# Side-chain replacements in a minibinder against a DUF4920 protein

The target was a DUF4920 domain-containing protein from Bacteroidota.

Target sequence: MQINPNQKPIHKVKPLLHKIFYGEKISSDHAFPVEELKSKMGEKDELECKVSGVVDAVCQKKGCWMELKNEKGENLRVTFKDYEFFVPLDCKGKTAIVDGIAKVEVTSIQDLKEYAKDDGQSQEEINAIKEPLEELVFEAKGVILQ

Starting binder: QRFTFRELRRLFRRLSRRQLRRLFRREAELLDSEKAQRLLMNAVDYVVSLKEEGRERSRVFRRAVRDFKKFYEKLMRKYGRDRRRQ

Structure prediction before any mutation:
Amino acid sequence: MQINPNQKPIHKVKPLLHKIFYGEKISSDHAFPVEELKSKMGEKDELECKVSGVVDAVCQKKGCWMELKNEKGENLRVTFKDYEFFVPLDCKGKTAIVDGIAKVEVTSIQDLKEYAKDDGQSQEEINAIKEPLEELVFEAKGVILQ
Amino acid sequence: QRFTFRELRRLFRRLSRRQLRRLFRREAELLDSEKAQRLLMNAVDYVVSLKEEGRERSRVFRRAVRDFKKFYEKLMRKYGRDRRRQ
């Protein structure tokens, strides 16, 4: 007698996932979730890696950037190596695997103040800049969308 | 060098997509590779998309302009019809 009612059709929703490749063809081997990227970076300024995540935003003009949702912090901005390829405008919600280089960019207090001055911000606003800015970004040579 | 970072940032903030594409299509014609011409125009499209989304005062825009300048200079060095003026 079998009492496994579990066949959960919703679990098997398939459609069998249709993988679409953009840029260089890549594999999903060794991809880790975007939430682990900062930990994997450690103190490095760059890390060659594969990252997985759900697309939370995409450029609505040409698909020239996207963002992966990060439950532990800021979304990961993804751009495409040498502008060789873009992604579909309607890819929000799909699972992405990106292969490329994660980078940490730092903007100094001095540079931030200079930019604020160029933007016409007040001396009070410029004086309020007390911390440098760190940004984690990703340049992908290839992307899988599912 | 043909453009400074400050000049590029001002151009991308002030000009429309159509004006920027017209400007950089003329620059692209100085490249002797059709692929390089296409990639330069793709780079323009990326930076202007950030401006069109209201991000022209963001750090992502500043990074995009800096990366554009480096890429533009690389293309001109590699594919420019008059490379002796690099």

None of these binders was made or tested, so every structure and binding effect is a computed prediction.

## D67→A

The first round replaced D67, in the binder's fourth helix, which only grazed the target's Y83. D67→A tended to worsen predicted binding, and the starting design remained the reference. Alanine grazed Y83 too, but the binder's R66 lost its salt bridge to target E105, while its R62 gained one to D119. The aspartate may have helped position the neighbouring arginine.

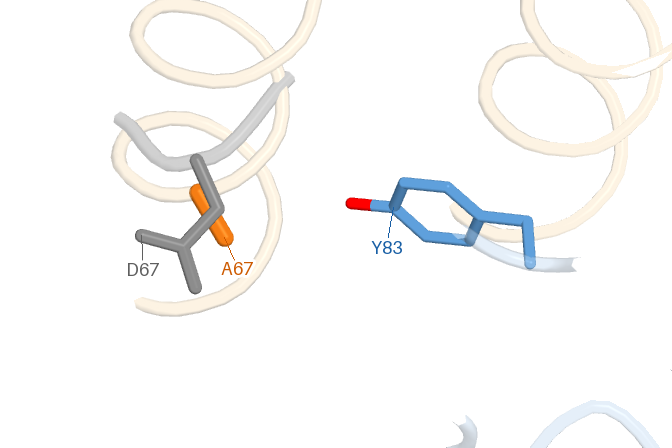
D67→A beside target Y83, with the old side chain gray, the new one orange and target residues blue. In every panel, a dashed line is a polar contact in that particular model; only those that persist from model to model count as bonds in the text.

## Y46→W

Y46, in the binder's third helix, lay against the target's C64, W65, T79 and Y83. For Y46→W, the model expected binding to fall sharply. Tryptophan reached the same residues, though the binder's R59 lost its salt bridge to target E74. Perhaps the larger ring fitted less well in a space suited to tyrosine.

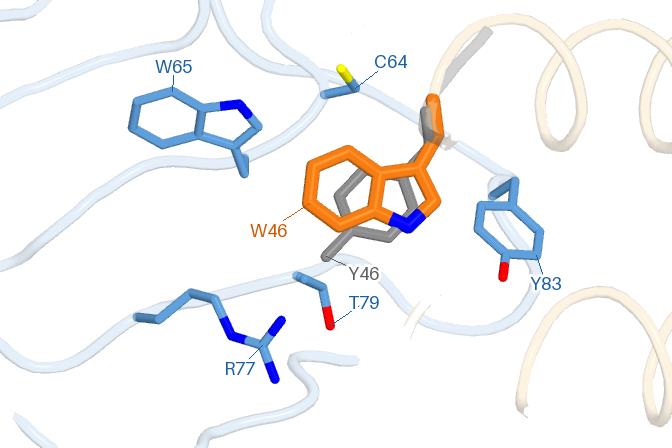
Y46→W among target C64, W65, R77, T79 and Y83.

## N42→F

A turn earlier, the binder's N42 hydrogen-bonded to the backbone of target Y83 and rested against F86. N42→F probably impaired binding severely. The model could no longer place the binder with confidence. Phenylalanine cannot make that hydrogen bond, and its bulk may have added to the trouble.

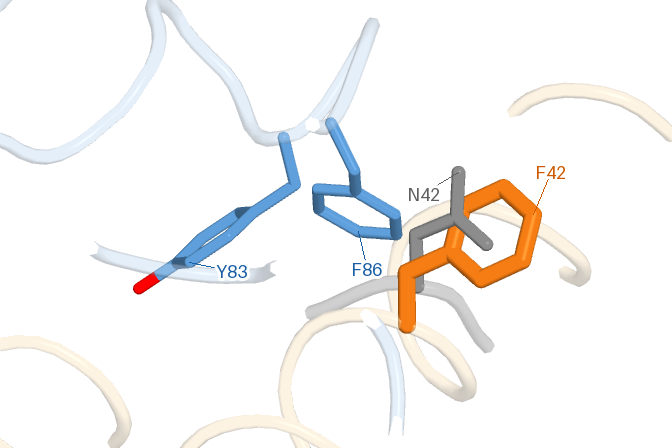
N42→F near target Y83 and F86.

## L39→K

L39, also in the binder's third helix, leaned on target E84. L39→K tended to leave predicted binding alone and was not kept. Lysine preserved the packing and added a salt bridge to E84. The binder's K35 already paired with that glutamate, so more positive charge may have had little to offer.

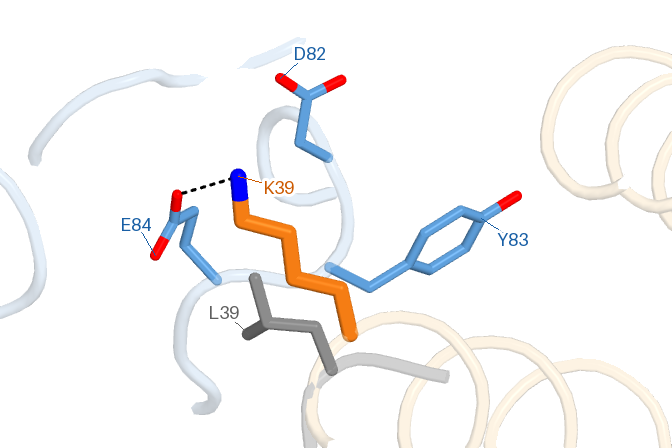
L39→K beside target D82, Y83 and E84.

## F68→L

F68, in the binder's fourth helix, made only glancing contact with target Y83. For F68→L, the model expected binding to hold, and the reference stood. Leucine was just as peripheral, which suggested that the interface did not need a ring here.

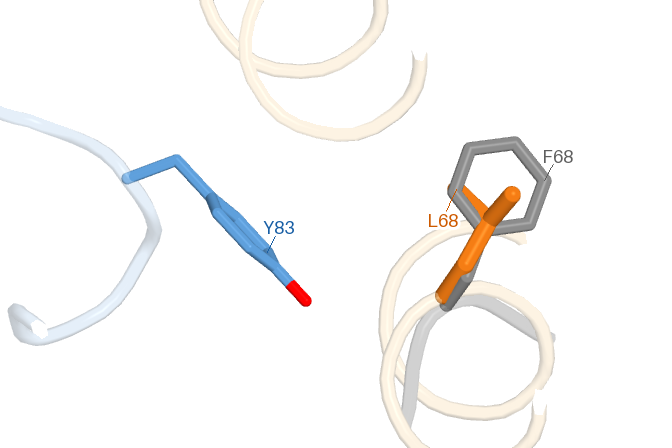
F68→L near target Y83.

## N42→L

This round returned to the binder's N42, with its backbone hydrogen bond to target Y83 and its contact with F86. N42→L probably weakened binding greatly, and no reliable arrangement of the complex emerged. Leucine is close to asparagine in size, so the missing polar amide looked a better explanation than bulk alone.

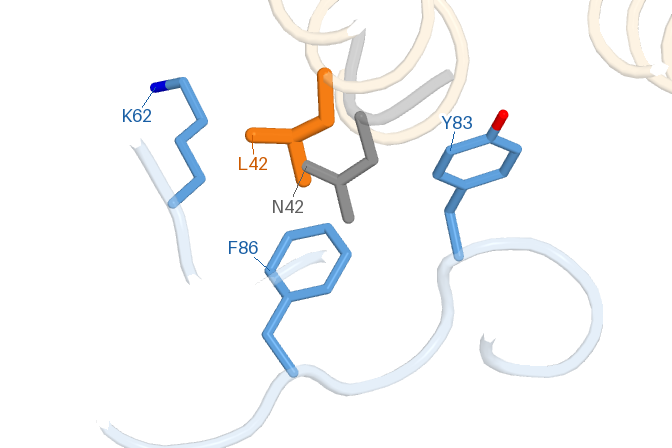
N42→L with target K62, Y83 and F86.

## R55→K

R55, in the loop between the binder's third and fourth helices, lay on target W65 and paired with E67, close to the like charge of R77. R55→K tended to leave modelled binding unchanged and was not adopted. Lysine gave up W65 and E67 but stayed near R77. Elsewhere, the binder's R66 gained a hydrogen bond to target Y115, and its R59 let go of E74. Either the lost contacts were worth little or the changes balanced.

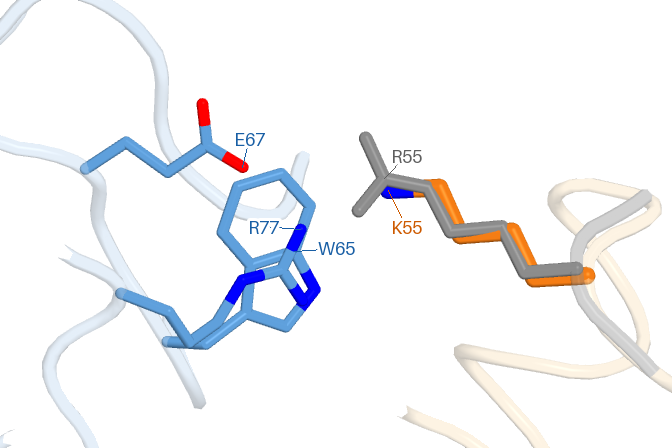
R55→K near target W65, E67 and R77.

## A43→P

The binder's A43 sat against target Y83, within the third helix. For A43→P, the model expected binding to drop steeply. Proline still touched Y83, but the binder's Y46 came away from T79 and Y83, and its N42 picked up a hydrogen bond to K62. Lacking a backbone NH, proline likely distorted the helix just where it presented these side chains.

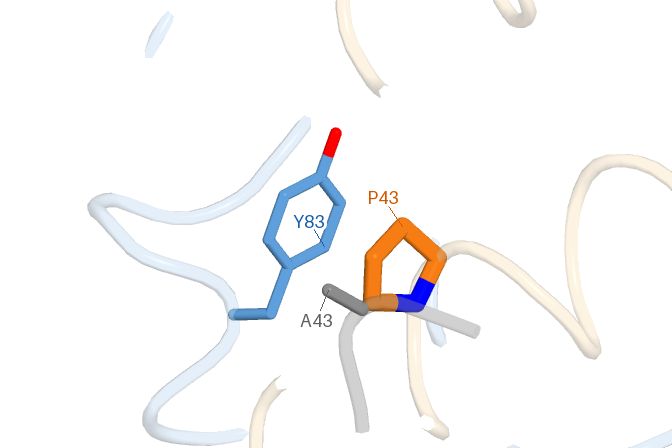
A43→P against target Y83.

## F71→M

F71, in the binder's fourth helix, covered target D82 and Y83. F71→M probably did substantial harm to binding. Methionine reached the same residues, but the binder's K74 lost its salt bridge to D82. A flexible chain may have been a poor substitute for a flat, rigid ring on this surface.

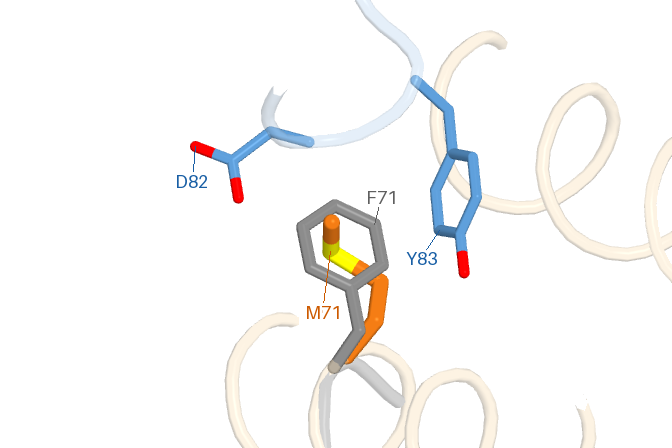
F71→M beside target D82 and Y83.

## N42→I

Here isoleucine replaced the binder's N42, the partner of target F86 and the Y83 backbone. N42→I tended to worsen predicted binding drastically, again leaving the binder's placement uncertain. Aromatic, leucine and β-branched side chains had now fared alike, pointing to the hydrogen bond that none could make.

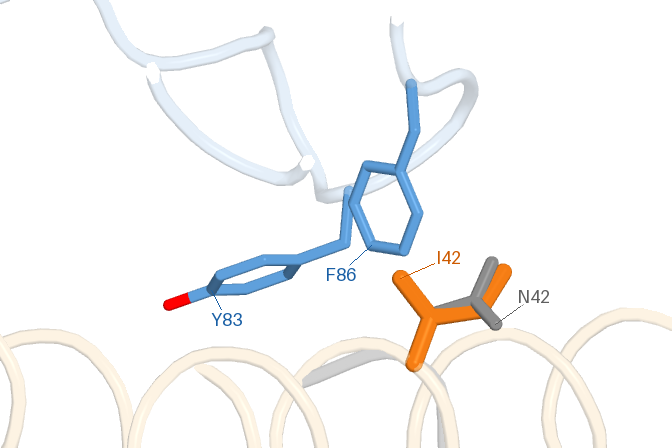
N42→I laid onto the earlier design's pose, with target Y83 and F86.

## D67→R

This replacement reversed the charge of the binder's D67, which scarcely reached target Y83. For D67→R, the model expected binding to fall. The new arginine paired with target E105, while the binder's R66 lost that partner and hydrogen-bonded to Y115. Its R57 and R62 also gained contacts with D119. Both replacements of D67 had broken the R66–E105 pair, consistent with an indirect, organizing role for the aspartate.

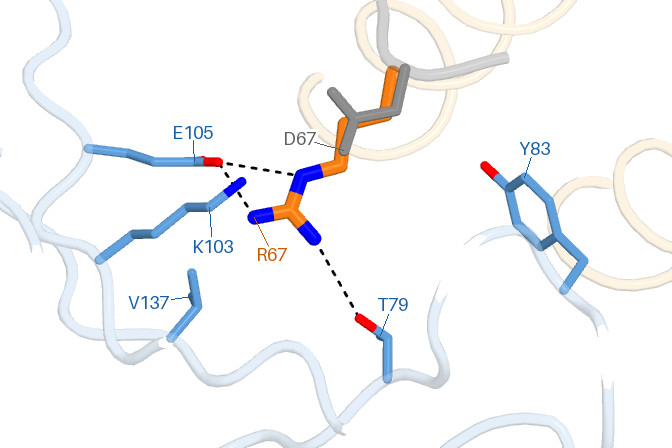
D67→R with target T79, Y83, K103, E105 and V137.

## R6→H

R6, in the binder's first helix, formed a salt bridge with target D118. R6→H probably made no real difference to binding, so the reference was still the starting design. Histidine found no lasting contact, and the binder's R59 again released target E74. The binder's R9 also paired with D118, which may have made R6 dispensable.

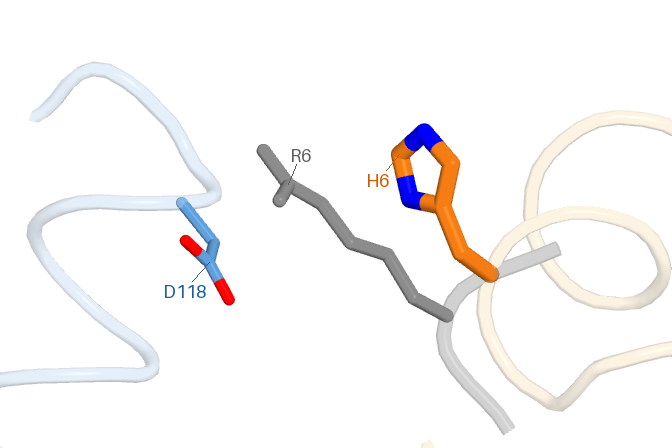
R6→H near target D118.

## R59→Y

R59, early in the binder's fourth helix, formed salt bridges with target E74 and E135 and lay across L133 and E135. R59→Y tended to improve predicted binding, and this design became the reference. Tyrosine gave up the salt bridges and settled against target L112, Y115 and L133. Covering this hydrophobic patch was plausibly worth more than the charge pairs, especially since the E74 bridge had been lost before at no evident cost.

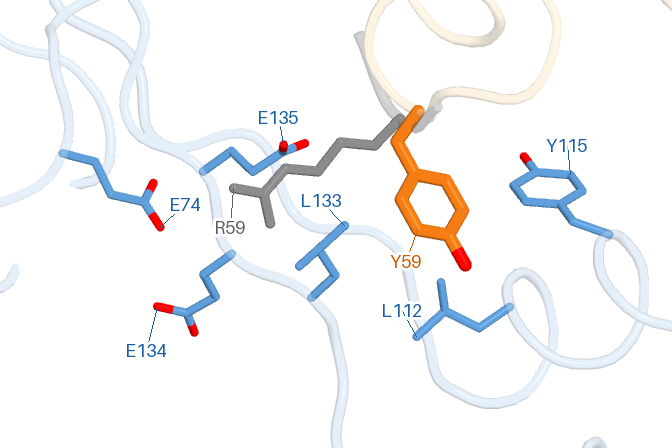
R59→Y with target E74, L112, Y115, L133, E134 and E135.

## Y46→D

On the new reference, aspartate replaced the binder's Y46, the ring against target C64, W65, T79 and Y83. For Y46→D, the model expected a large fall in binding. Aspartate kept C64 and Y83 and paired with target R77, but no longer reached W65 or T79. The binder's E53 also lost a hydrogen bond to W65, and its Y59 left Y115. A salt bridge apparently could not repay the lost packing. Taken with tryptophan, this suggested a site particular about size and shape.

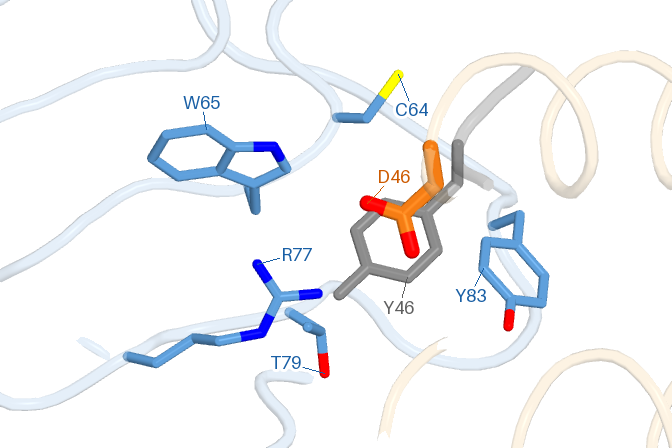
Y46→D among target C64, W65, R77, T79 and Y83.

## L39→Y

Tyrosine was tried in place of the binder's L39, which rested on target E84. L39→Y probably had little effect on binding and was not carried forward. The ring lay on E84 as well, while the binder's K35 lost its salt bridge there. Having accepted both lysine and tyrosine, this position seemed permissive.

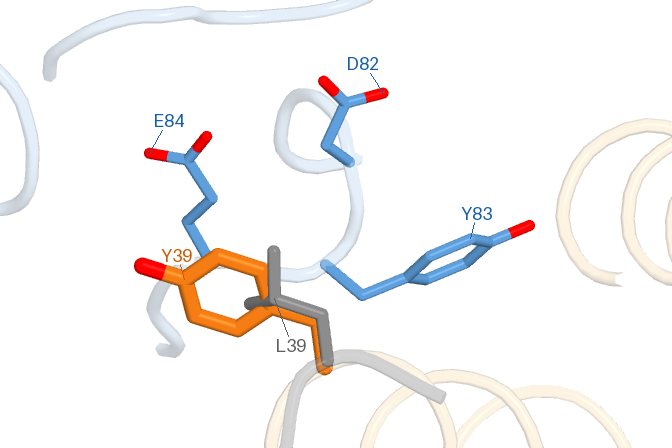
L39→Y beside target D82, Y83 and E84.

## K74→I

K74, in the binder's fourth helix, paired with target D82. K74→I tended to leave computed binding where it was, and the reference did not change. Isoleucine made no persistent contact, so the salt bridge appeared expendable. That suggested the earlier cost of F71→M came from losing the ring itself.

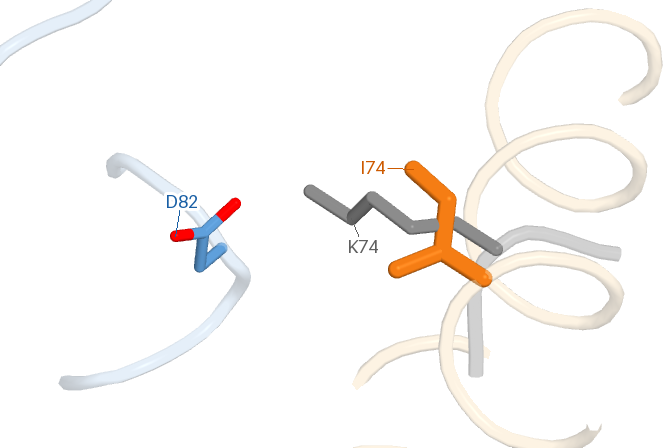
K74→I near target D82.

## R62→H

In the reference, R62 of the binder's fourth helix lay against target Y115 and formed a salt bridge with D119. For R62→H, the model expected binding to rise, and the replacement was kept. Histidine retained Y115 and hydrogen-bonded to D119. Around it, the binder's F5 gained packing against Y115, its R9 paired with E114, and its Y59 shifted from L112 and Y115 toward E135. The compact ring may have let this group fit more closely, though the contacts did not single out a cause.

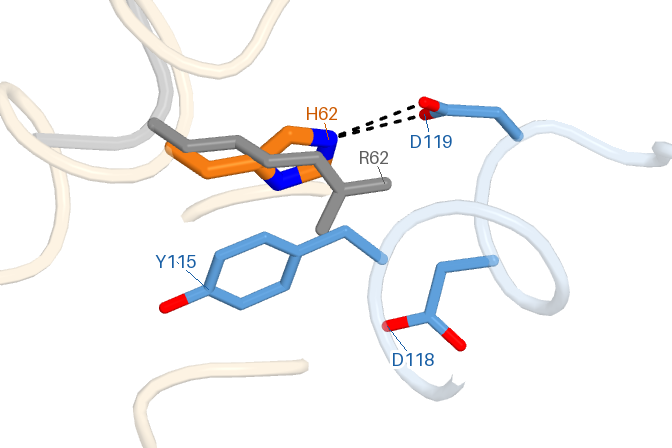
R62→H beside target Y115, D118 and D119.

## The final design

The best design carried R59→Y and R62→H. It was predicted to bind far better than the start, with a confidently modelled interface.

Final binder: QRFTFRELRRLFRRLSRRQLRRLFRREAELLDSEKAQRLLMNAVDYVVSLKEEGRERSYVFHRAVRDFKKFYEKLMRKYGRDRRRQ

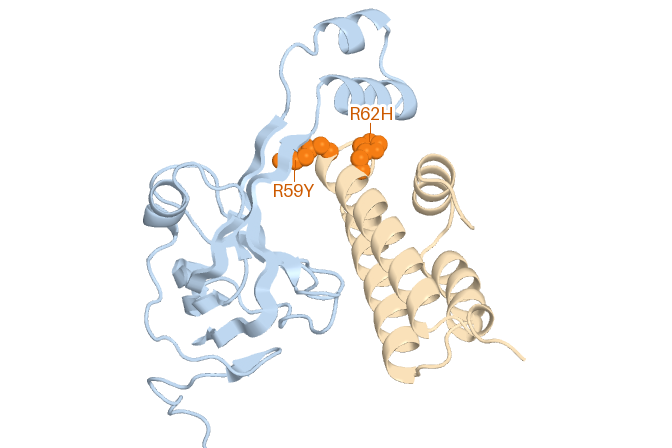
The final complex, with the target pale blue, the binder pale orange and the side chains that differ from the start as orange spheres.

## What this target wanted

The predictions favored a binder anchored around the target's Y83. That meant asparagine at binder position 42 to hydrogen-bond to the backbone, tyrosine at 46 to fit against C64, W65, T79 and Y83, and phenylalanine at 71 over D82 and Y83, with an undistorted helix through A43. Toward the target's Y115 and L133, they favored rings over arginines: tyrosine at 59, and histidine at 62, where it could also hydrogen-bond to D119. Aspartate at 67 was worth keeping despite its slight direct contact.

Binder positions 6, 39, 55, 68 and 74 tolerated the replacements tried, and an added salt bridge was no guarantee of better predicted binding. The changes to avoid were hydrophobic side chains at 42, proline at 43, a larger ring or a small acid at 46, alanine or arginine at 67, and methionine in place of the ring at 71.